The target is a 2Fe-2S ferredoxin-type domain-containing protein from Spirochaetaceae.

Target sequence: MLIEFVLNDEPTSVEVPAYKRLADVLREGFNLTGLRSACGKGYCGLCTVVLNEELVYSCMIPVFQIRGKSVQTIEGYAETEGFNDVFEGFKEAGVHLCDYCAPTRTLTTGILLDRYVRPDARQIEEILSSVKCNCTPYETLKKGILLTSQIRQKRLKS

Starting minibinder sequence: SIYRRILAMLKQADRDRKNAARILREVVRMLRKHLAYVRRQGEGVETDLPMIDHLFRKAKRVARLYQ

Structure prediction before any mutation:
Amino acid sequence: MLIEFVLNDEPTSVEVPAYKRLADVLREGFNLTGLRSACGKGYCGLCTVVLNEELVYSCMIPVFQIRGKSVQTIEGYAETEGFNDVFEGFKEAGVHLCDYCAPTRTLTTGILLDRYVRPDARQIEEILSSVKCNCTPYETLKKGILLTSQIRQKRLKS
Amino acid sequence: SIYRRILAMLKQADRDRKNAARILREVVRMLRKHLAYVRRQGEGVETDLPMIDHLFRKAKRVARLYQ
């Protein structure tokens, strides 16, 4: 099946079986290894990407569902001002991510703040619980998100 | 390409609060004009429509950041 979509702002096509997992297409077909292949069953969240502004577990998305849509991975997000905000906010909060979760934690934080500039406690908890990793305490991650929000608000205001 | 130009304008709008509204209005105008052109051509719709939709969505996201 020929599938046309947008990948990290680039018009893209791929010819693969319709039911192939999006995570596998991105990692194997496009060498986008910033998304991790871990549980394969929608639990750990380390395969998270953006599909038309929504965070999705790419291991749970058959590739035919992306036709005509936009996919963004951490590699594409890293080119944005939003990424810089997250990097600085995490640095200021003392957030030290392991190599395995760092792309996902960064991406999910950035997309949360694109949607809610001043997220409430429930929105923060929902994003943090979407990724299963114990490398950084929840309170430190929460502080990182709140500092990123402040940095972004200040940048957008000036 | 027009898509590259619009991407550059959106990146500028994300950095430049003073001019963001003006830039975003121009992006929307350019996208509407290009969509009309693509629809008149008939061919290549499958390749251009996803990118046009993507750029409209990206413009909306940038606009939301300044609300």
């Amino acid at each position: 099946m020929l599938i046309e979509f947008v990948l990290n702002d680039e018009p893209t096509s791929v010819e693969v079986p319709a039911y192939k997992r999006l995570a596998d297409v991105l990692r194997e077909g496009f060498n986008l290894t910033g998304l991790r292949s871990a549980c394969g069953k929608g639990y750990c969240g380390l395969c998270t990407v953006v599909l038309n502004e929504e965070l999705v577990y790419s291991c749970m998305i058959p590739v035919f569902q992306i036709r005509g849509k936009s996919v963004q991975t951490i590699e594409g997000y890293a080119e944005t001002e939003g990424f810089n905000d997250v990097f600085e906010g995490f640095k200021e909060a003392g957030v030290h991510l392991c190599d395995y979760c760092a792309p996902t934690r960064t991406l999910t934080t950035g997309i949360l703040l694109d949607r809610y500039v001043r997220p409430d406690a429930r929105q923060i908890e929902e994003i943090l619980s979407s990724v299963k990793c114990n490398c950084t305490p929840y309170e430190t991650l929460k502080k990182g998100i709140l500092l990123t929000s402040q940095i972004r608000q200040k940048r957008l205001k000036s | 390409s027009i898509y590259r130009r619009i991407l550059a304008m959106l990146k500028q709008a994300d950095r430049d609060r003073k001019n963001a509204a003006r830039i975003l209005r121009e992006v929307v105008r350019m996208l509407r004009k290009h969509l009309a052109y693509v629809r008149r051509q008939g061919e290549g719709v499958e390749t251009d429509l996803p990118m046009i939709d993507h750029l409209f969505r990206k413009a909306k996201r940038v606009a939301r950041l300044y609300q």

However plausible they look, the structures and binding effects described here are computed predictions, not measurements.

## Round 1

Consider R15K+E46Q+M51Q+H54Y, which is predicted to worsen binding. On the binder's first helix, K15 lacks the arginine's salt bridge to target E81. On its third, polar Q51 keeps target P11 but leaves V6 and D9, while Y54 hydrogen-bonds to target D9 but no longer to S70. Binder D14 also loses its bonds to target R155. Any of these losses could matter. The starting design remains the incumbent, the best so far and the base for the next round.

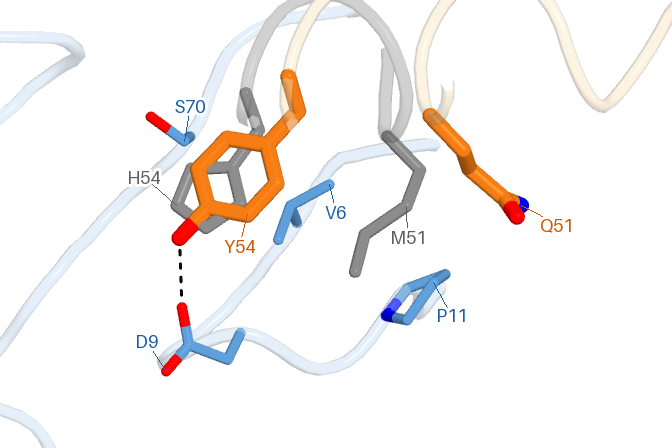
H54Y and M51Q beside target V6, D9, P11 and S70, with old side chains gray, new ones orange and target residues blue. Throughout, dashed lines are the polar contacts of just the one model drawn; only those that persist from model to model count as bonds in the text.

## Round 2

For R4I+P50I+D53E+L65A, predicted binding to the target is much lower. In the incumbent, P50 rests against target G68 and L65 against target L156. Alanine would offer that leucine less hydrophobic surface, but the variant cannot be placed reliably on the target, so the cause stays open.

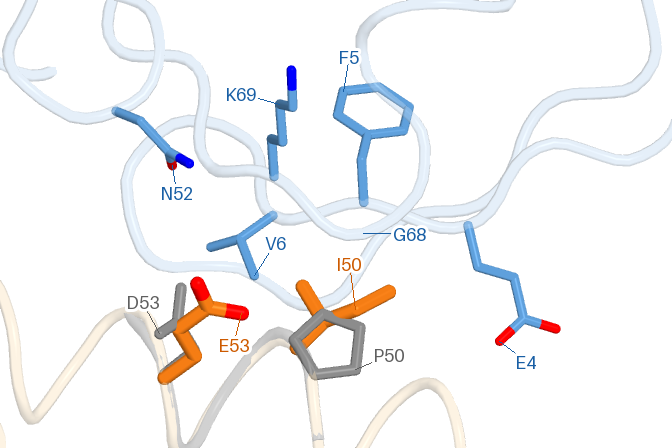
P50I and D53E, laid onto the earlier design's pose, with target E4, F5, V6, N52, G68 and K69.

## Round 3

Variant P50K+K58R+Y66R shows a large loss in computed affinity. It puts positive charges where the binder had uncharged rings against target G68 and L156, and alters the lysine paired with target D9. Charged groups are costly to bury, which may contribute, though no dependable model of the complex emerges to show it.

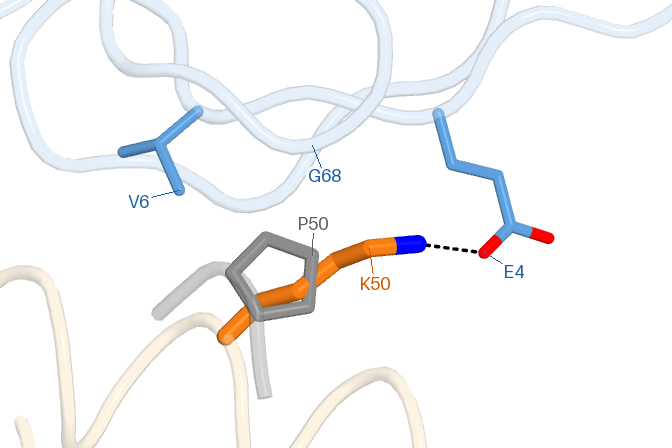
P50K with target E4, V6 and G68.

## Round 4

Consider R4I+R15A+R17K+K58L, which is expected to worsen binding sharply. Binder A15 and L58 cannot form the incumbent's salt bridges to target E81 and D9. Removing those positive charges is a plausible cause, but the variant's position on the target is too uncertain to read new contacts.

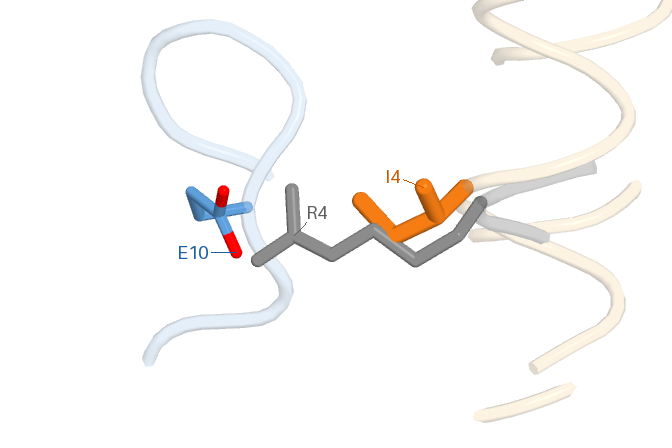
R4I, laid onto the earlier design's pose, with target E10.

## Round 5

For D14E+E46R+D48E, predicted binding is higher. The contacts do not explain why. Binder D14 lay against target E81 and held R155 through a salt bridge and a backbone hydrogen bond, whereas E14 only grazes that region. Neither R46 nor E48 on the binder has a lasting partner, although reversing the charge at 46 may ease repulsion from target E4. All three substitutions enter the incumbent.

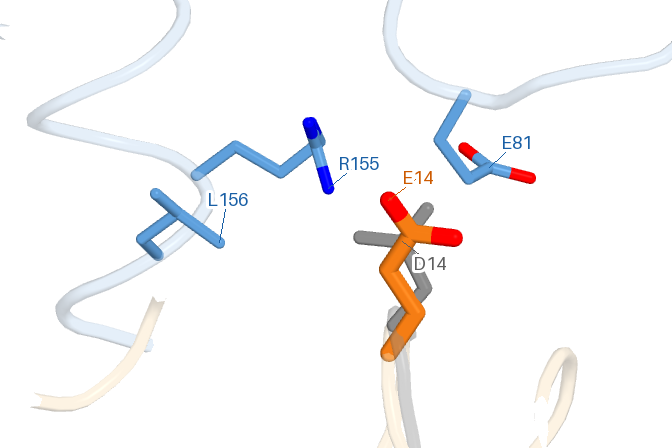
D14E with target E81, R155 and L156.

## Round 6

Variant K11T+M51N+H54K, modelled against the target, shows a large loss in affinity. The binder sits differently, and T11 lacks the lysine's hydrogen bond to the backbone of target E79. Binder M51 and H54 had both covered target V6, with the histidine also hydrogen-bonding to target D9 and S70. Their replacements merely brush the surface, suggesting that the original pair helps seat the third helix.

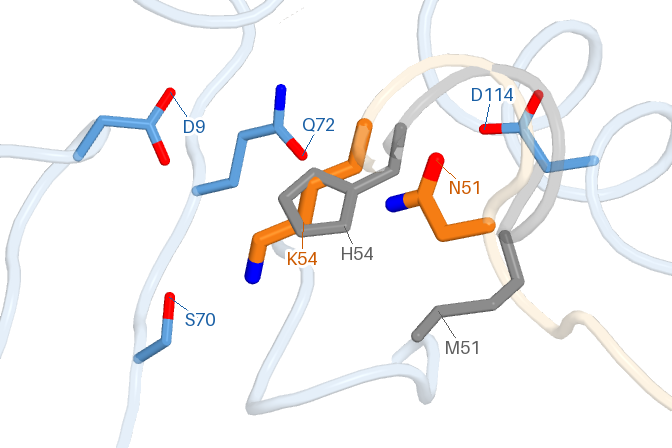
H54K and M51N, with the old binder laid onto the new pose, beside target D9, S70, Q72 and D114.

## Round 7

Consider T47K, which is predicted to improve binding. The threonine, on the binder's third helix, lay against target E4, and the lysine hardly reaches it, so closer packing is not the explanation. Attraction to the glutamate could act without a fixed salt bridge, though that is an inference. K47 is carried forward.

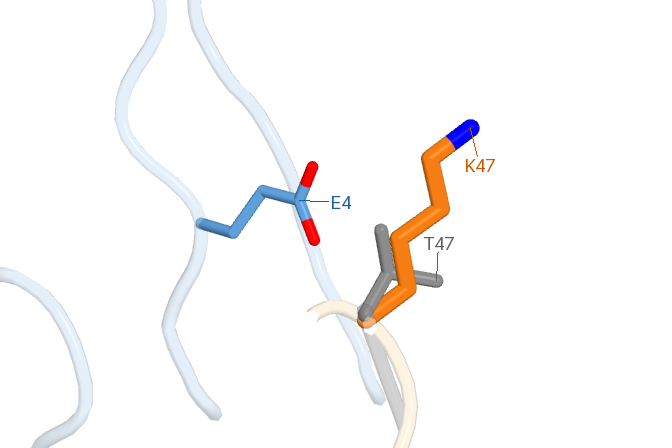
T47K with target E4.

## Round 8

For M30L+H34R+E43G+P50I, computed binding is higher. Where binder P50 met only target G68, I50 also reaches the target strand at E4 and F5. A larger hydrophobic side chain suits that surface, and removing proline may steady the helix. The other substitutions make no persistent target contact but could affect the fold, so the credit cannot be assigned. All four join the incumbent.

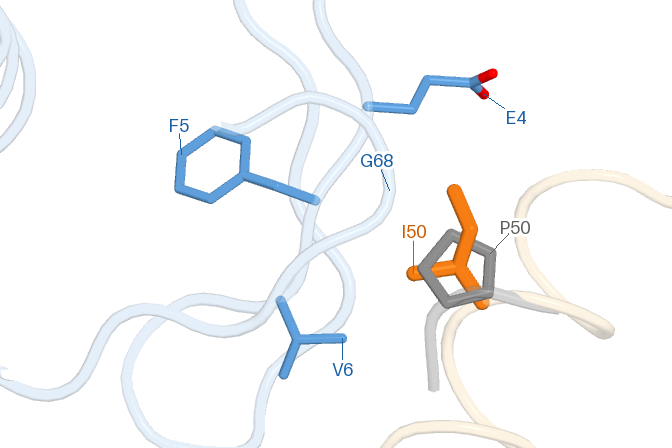
P50I with target E4, F5, V6 and G68.

## Round 9

Variant R46Y shows a loss in predicted affinity. In the incumbent, R46 now forms a salt bridge with target E4, despite lying near the like charge of target R67. Tyrosine leans on both but carries no charge. The salt bridge appears to be worth more than the new packing and the relief from repulsion, and R46 stays.

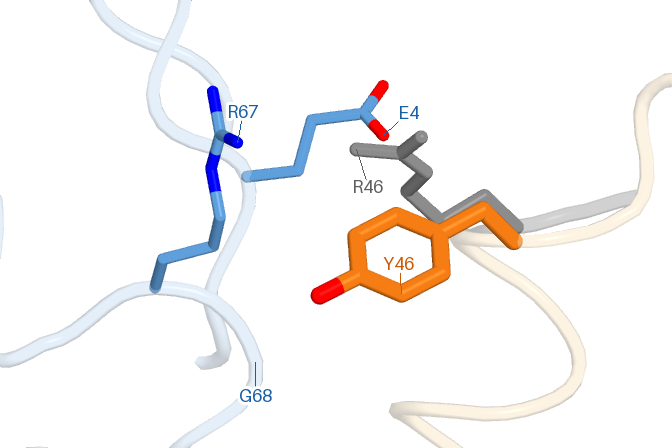
R46Y with target E4, R67 and G68.

## Round 10

Consider R4S+L7Q+R15F+R57F, which is expected to weaken binding greatly. The three binder arginines formed salt bridges with target E10, E81 and E53, respectively, and all are lost. The phenylalanines still touch their glutamates, and Q7 hydrogen-bonds to the backbone of target D9. As in round 9, an aromatic ring seems a poor substitute for a complementary charge.

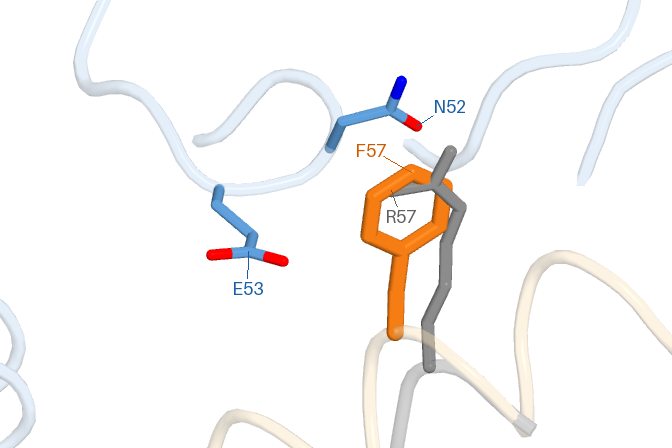
R57F with target N52 and E53.

## Round 11

For R4K+E14R+R64Y+Y66F, predicted binding is lower. Binder R14 gains a salt bridge to target E81 but gives up the backbone hydrogen bond to target R155. K4 loses the pairing with target E10, and Y64 the hydrogen bond to the backbone of target R115, while F66 still covers target L156. The new charge pair apparently cannot offset the rest.

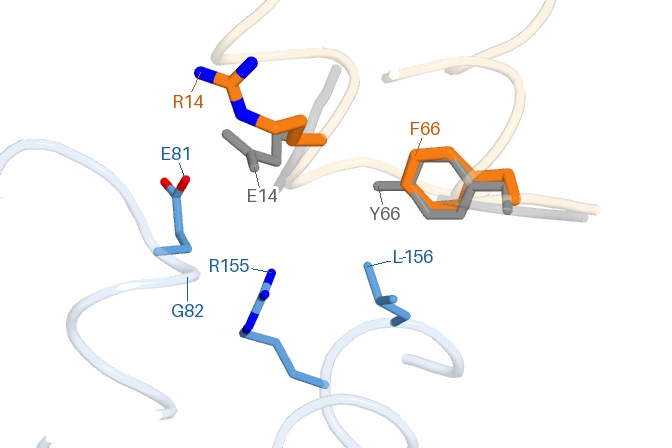
E14R and Y66F with target E81, G82, R155 and L156.

## Round 12

Variant K58H shows a large loss in modelled affinity. The binder's lysine formed a salt bridge with target D9, a loop residue also met by binder L7 and H54. Histidine, shorter and mostly neutral, scarcely reaches it. Because this substitution comes alone, it is good evidence that the lysine matters.

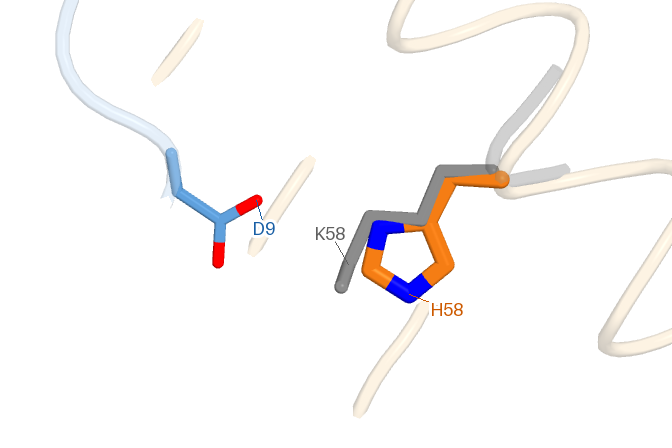
K58H with target D9.

## Round 13

Consider K58T, which is predicted to worsen binding. Small, neutral threonine has no stable contact with the target, again pointing to the missing salt bridge with target D9. The contacts do not show why it costs less than histidine. The incumbent keeps K58.

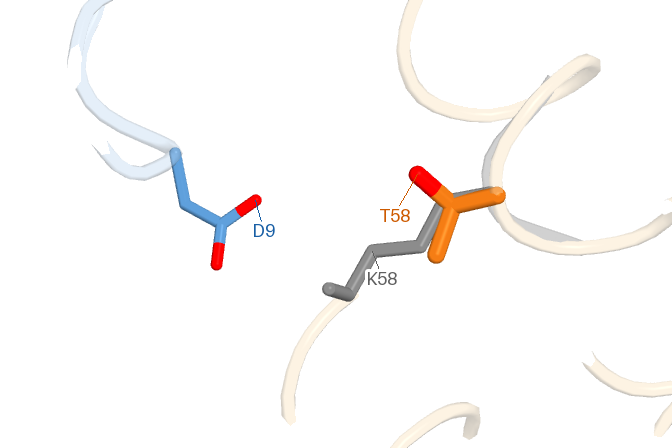
K58T with target D9.

## Round 14

For I50V+M51I+Y66V, computed binding is far lower. Binder V50 keeps target F5 and G68 but loses E4, and V66 only skims target L156, while I51 retains the methionine's partners. Hydrophobic character alone seems insufficient when side chains shrink. All three replacements also branch close to the backbone, which helices generally disfavor.

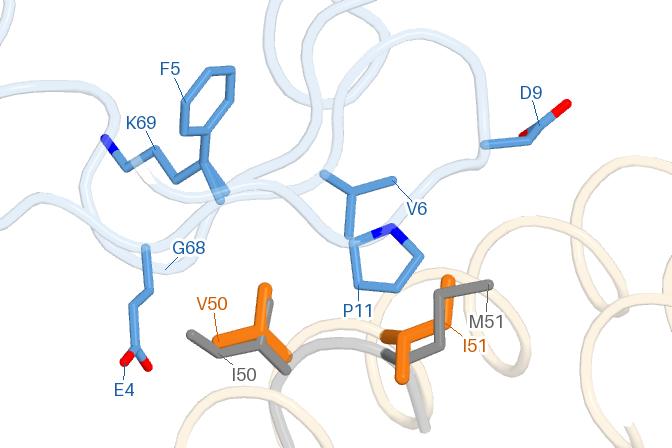
I50V and M51I with target E4, F5, V6, D9, P11, G68 and K69.

## Round 15

Variant R15N+R17M+K47N+K58R shows a steep loss in predicted affinity. Binder N15 trades the salt bridge with target E81 for a hydrogen bond to target R155, and M17 lacks the arginine's hydrogen bond to the backbone of target L156. Binder M51 also comes away from target V6 and P11. R58 preserves the bridge to target D9, so the trouble may lie in the positive charges removed elsewhere.

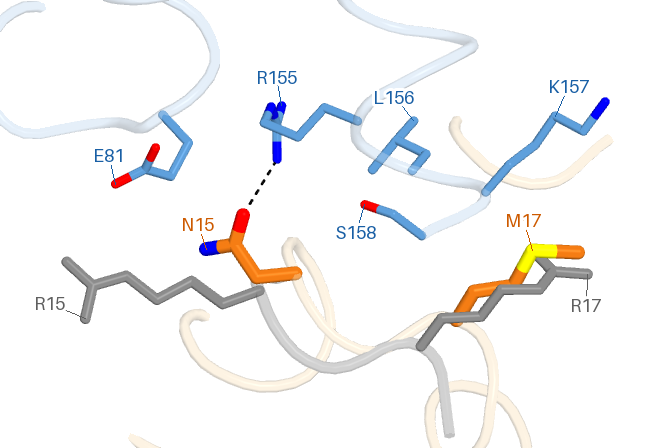
R17M and R15N with target E81, R155, L156, K157 and S158.

## Round 16

Consider R4H, which is expected to leave binding about the same. The salt bridge from the binder's first helix to target E10 becomes a hydrogen bond. A neutral polar partner seems adequate for this glutamate, so salt bridges are probably not all equally valuable. With no clear gain, the incumbent keeps R4.

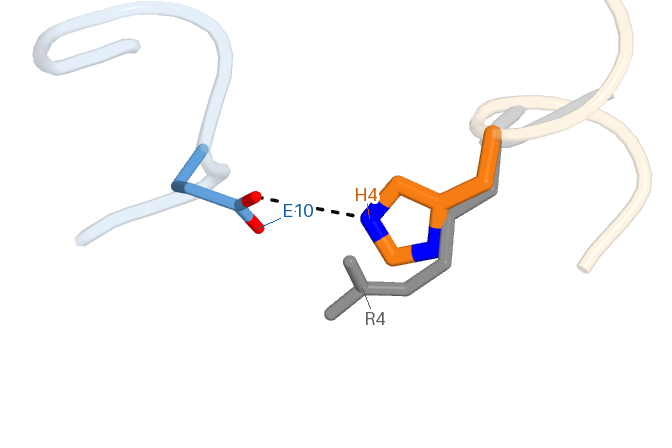
R4H with target E10.

## Round 17

For E14D+I50L+R64Q, predicted binding is much lower. Binder D14 restores the salt bridge with target R155, but L50 shifts from target E4 to V6, and Q64 drops the hydrogen bond to the backbone of target R115. Binder K47 and H54 also lose their packing against target E4 and S70, respectively. Leucine's different shape may disturb the helix's fit, although its effect is not isolated.

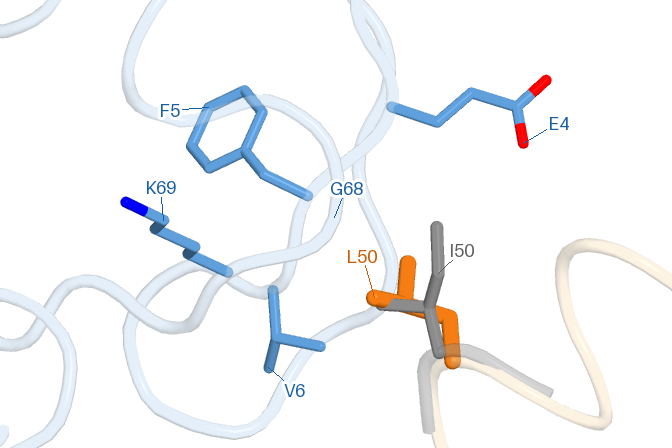
I50L with target E4, F5, V6, G68 and K69.

## Round 18

Variant E14K+L65T+Y66V shows a large loss in computed affinity. Binder L65 and Y66 both pressed against target L156; T65 now only grazes it and V66 has no regular partner. K14 also loses the backbone hydrogen bond to target R155. Together these changes probably loosen the hold on the target's last helix.

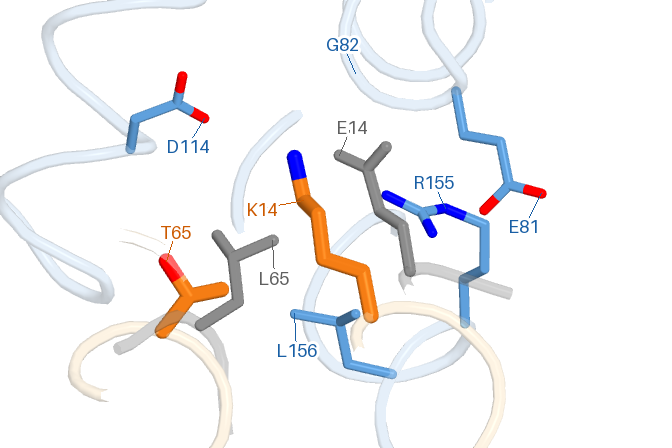
E14K and L65T with target E81, G82, D114, R155 and L156.

## Round 19

Consider R15E+K58V+R61A+Y66W, which is predicted to worsen binding severely. No trustworthy bound arrangement is found, so only the old contacts offer clues. Binder E15 would face the like charge of target E81, and V58 cannot pair with target D9. The incumbent stands.

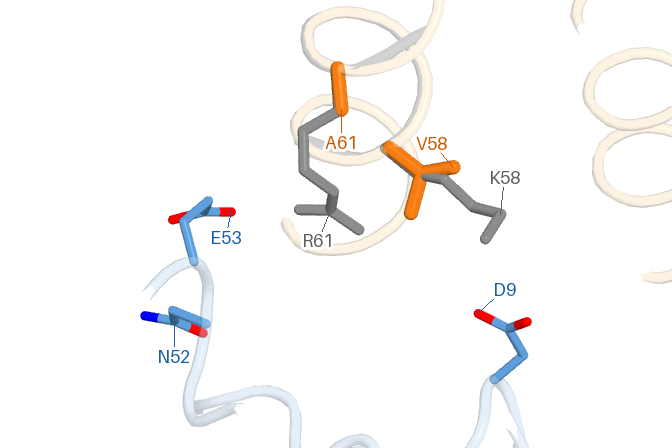
R61A and K58V, laid onto the earlier design's pose, with target D9, N52 and E53.

## The resulting design

The best design is the incumbent from round 8, which carries D14E+M30L+H34R+E43G+E46R+T47K+D48E+P50I. It is predicted to bind far better than the start, and its interface is modelled with confidence.

Final sequence: SIYRRILAMLKQAERDRKNAARILREVVRLLRKRLAYVRRQGGGVRKELIMIDHLFRKAKRVARLYQ

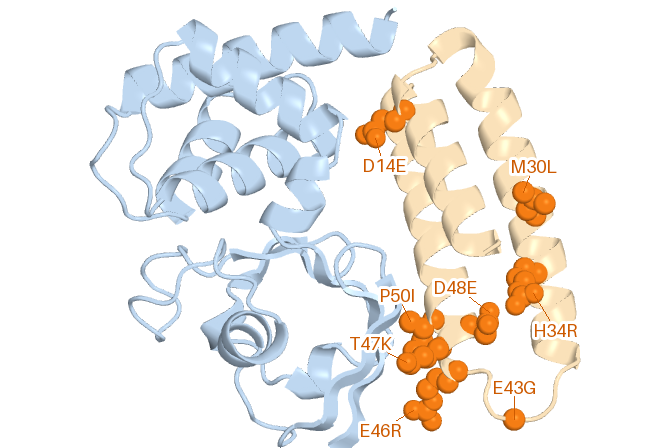
The whole final complex, with the target pale blue, the binder pale orange and side chains that differ from the start as orange spheres.

## What this target wants

The predictions favor positive binder side chains facing the target's acidic residues. Single substitutions support K58 opposite target D9, and R46 and K47 near target E4. Combined substitutions suggest the same for R15 at target E81 and R57 at target E53. Binder position 4, facing target E10, accepts either arginine or histidine.

They also favor sizeable hydrophobic side chains along the third helix: I50 on target E4, F5 and G68, M51 on target V6 and P11, and L65 and Y66 on target L156. Hydrogen bonds complete the modelled interface, linking binder H54 to target D9 and S70, binder E14 to target R155, and binder R17 and R64 to the target backbone at L156 and R115. These preferences are less certain, since each position changes only alongside others.

The predictions argue against neutral replacements for binder K58 and against swapping salt-bridging arginines for aromatic rings. More tentatively, they disfavor removing the charge at binder position 15, making 51 polar, replacing H54, or shrinking the side chains at 50, 65 and 66.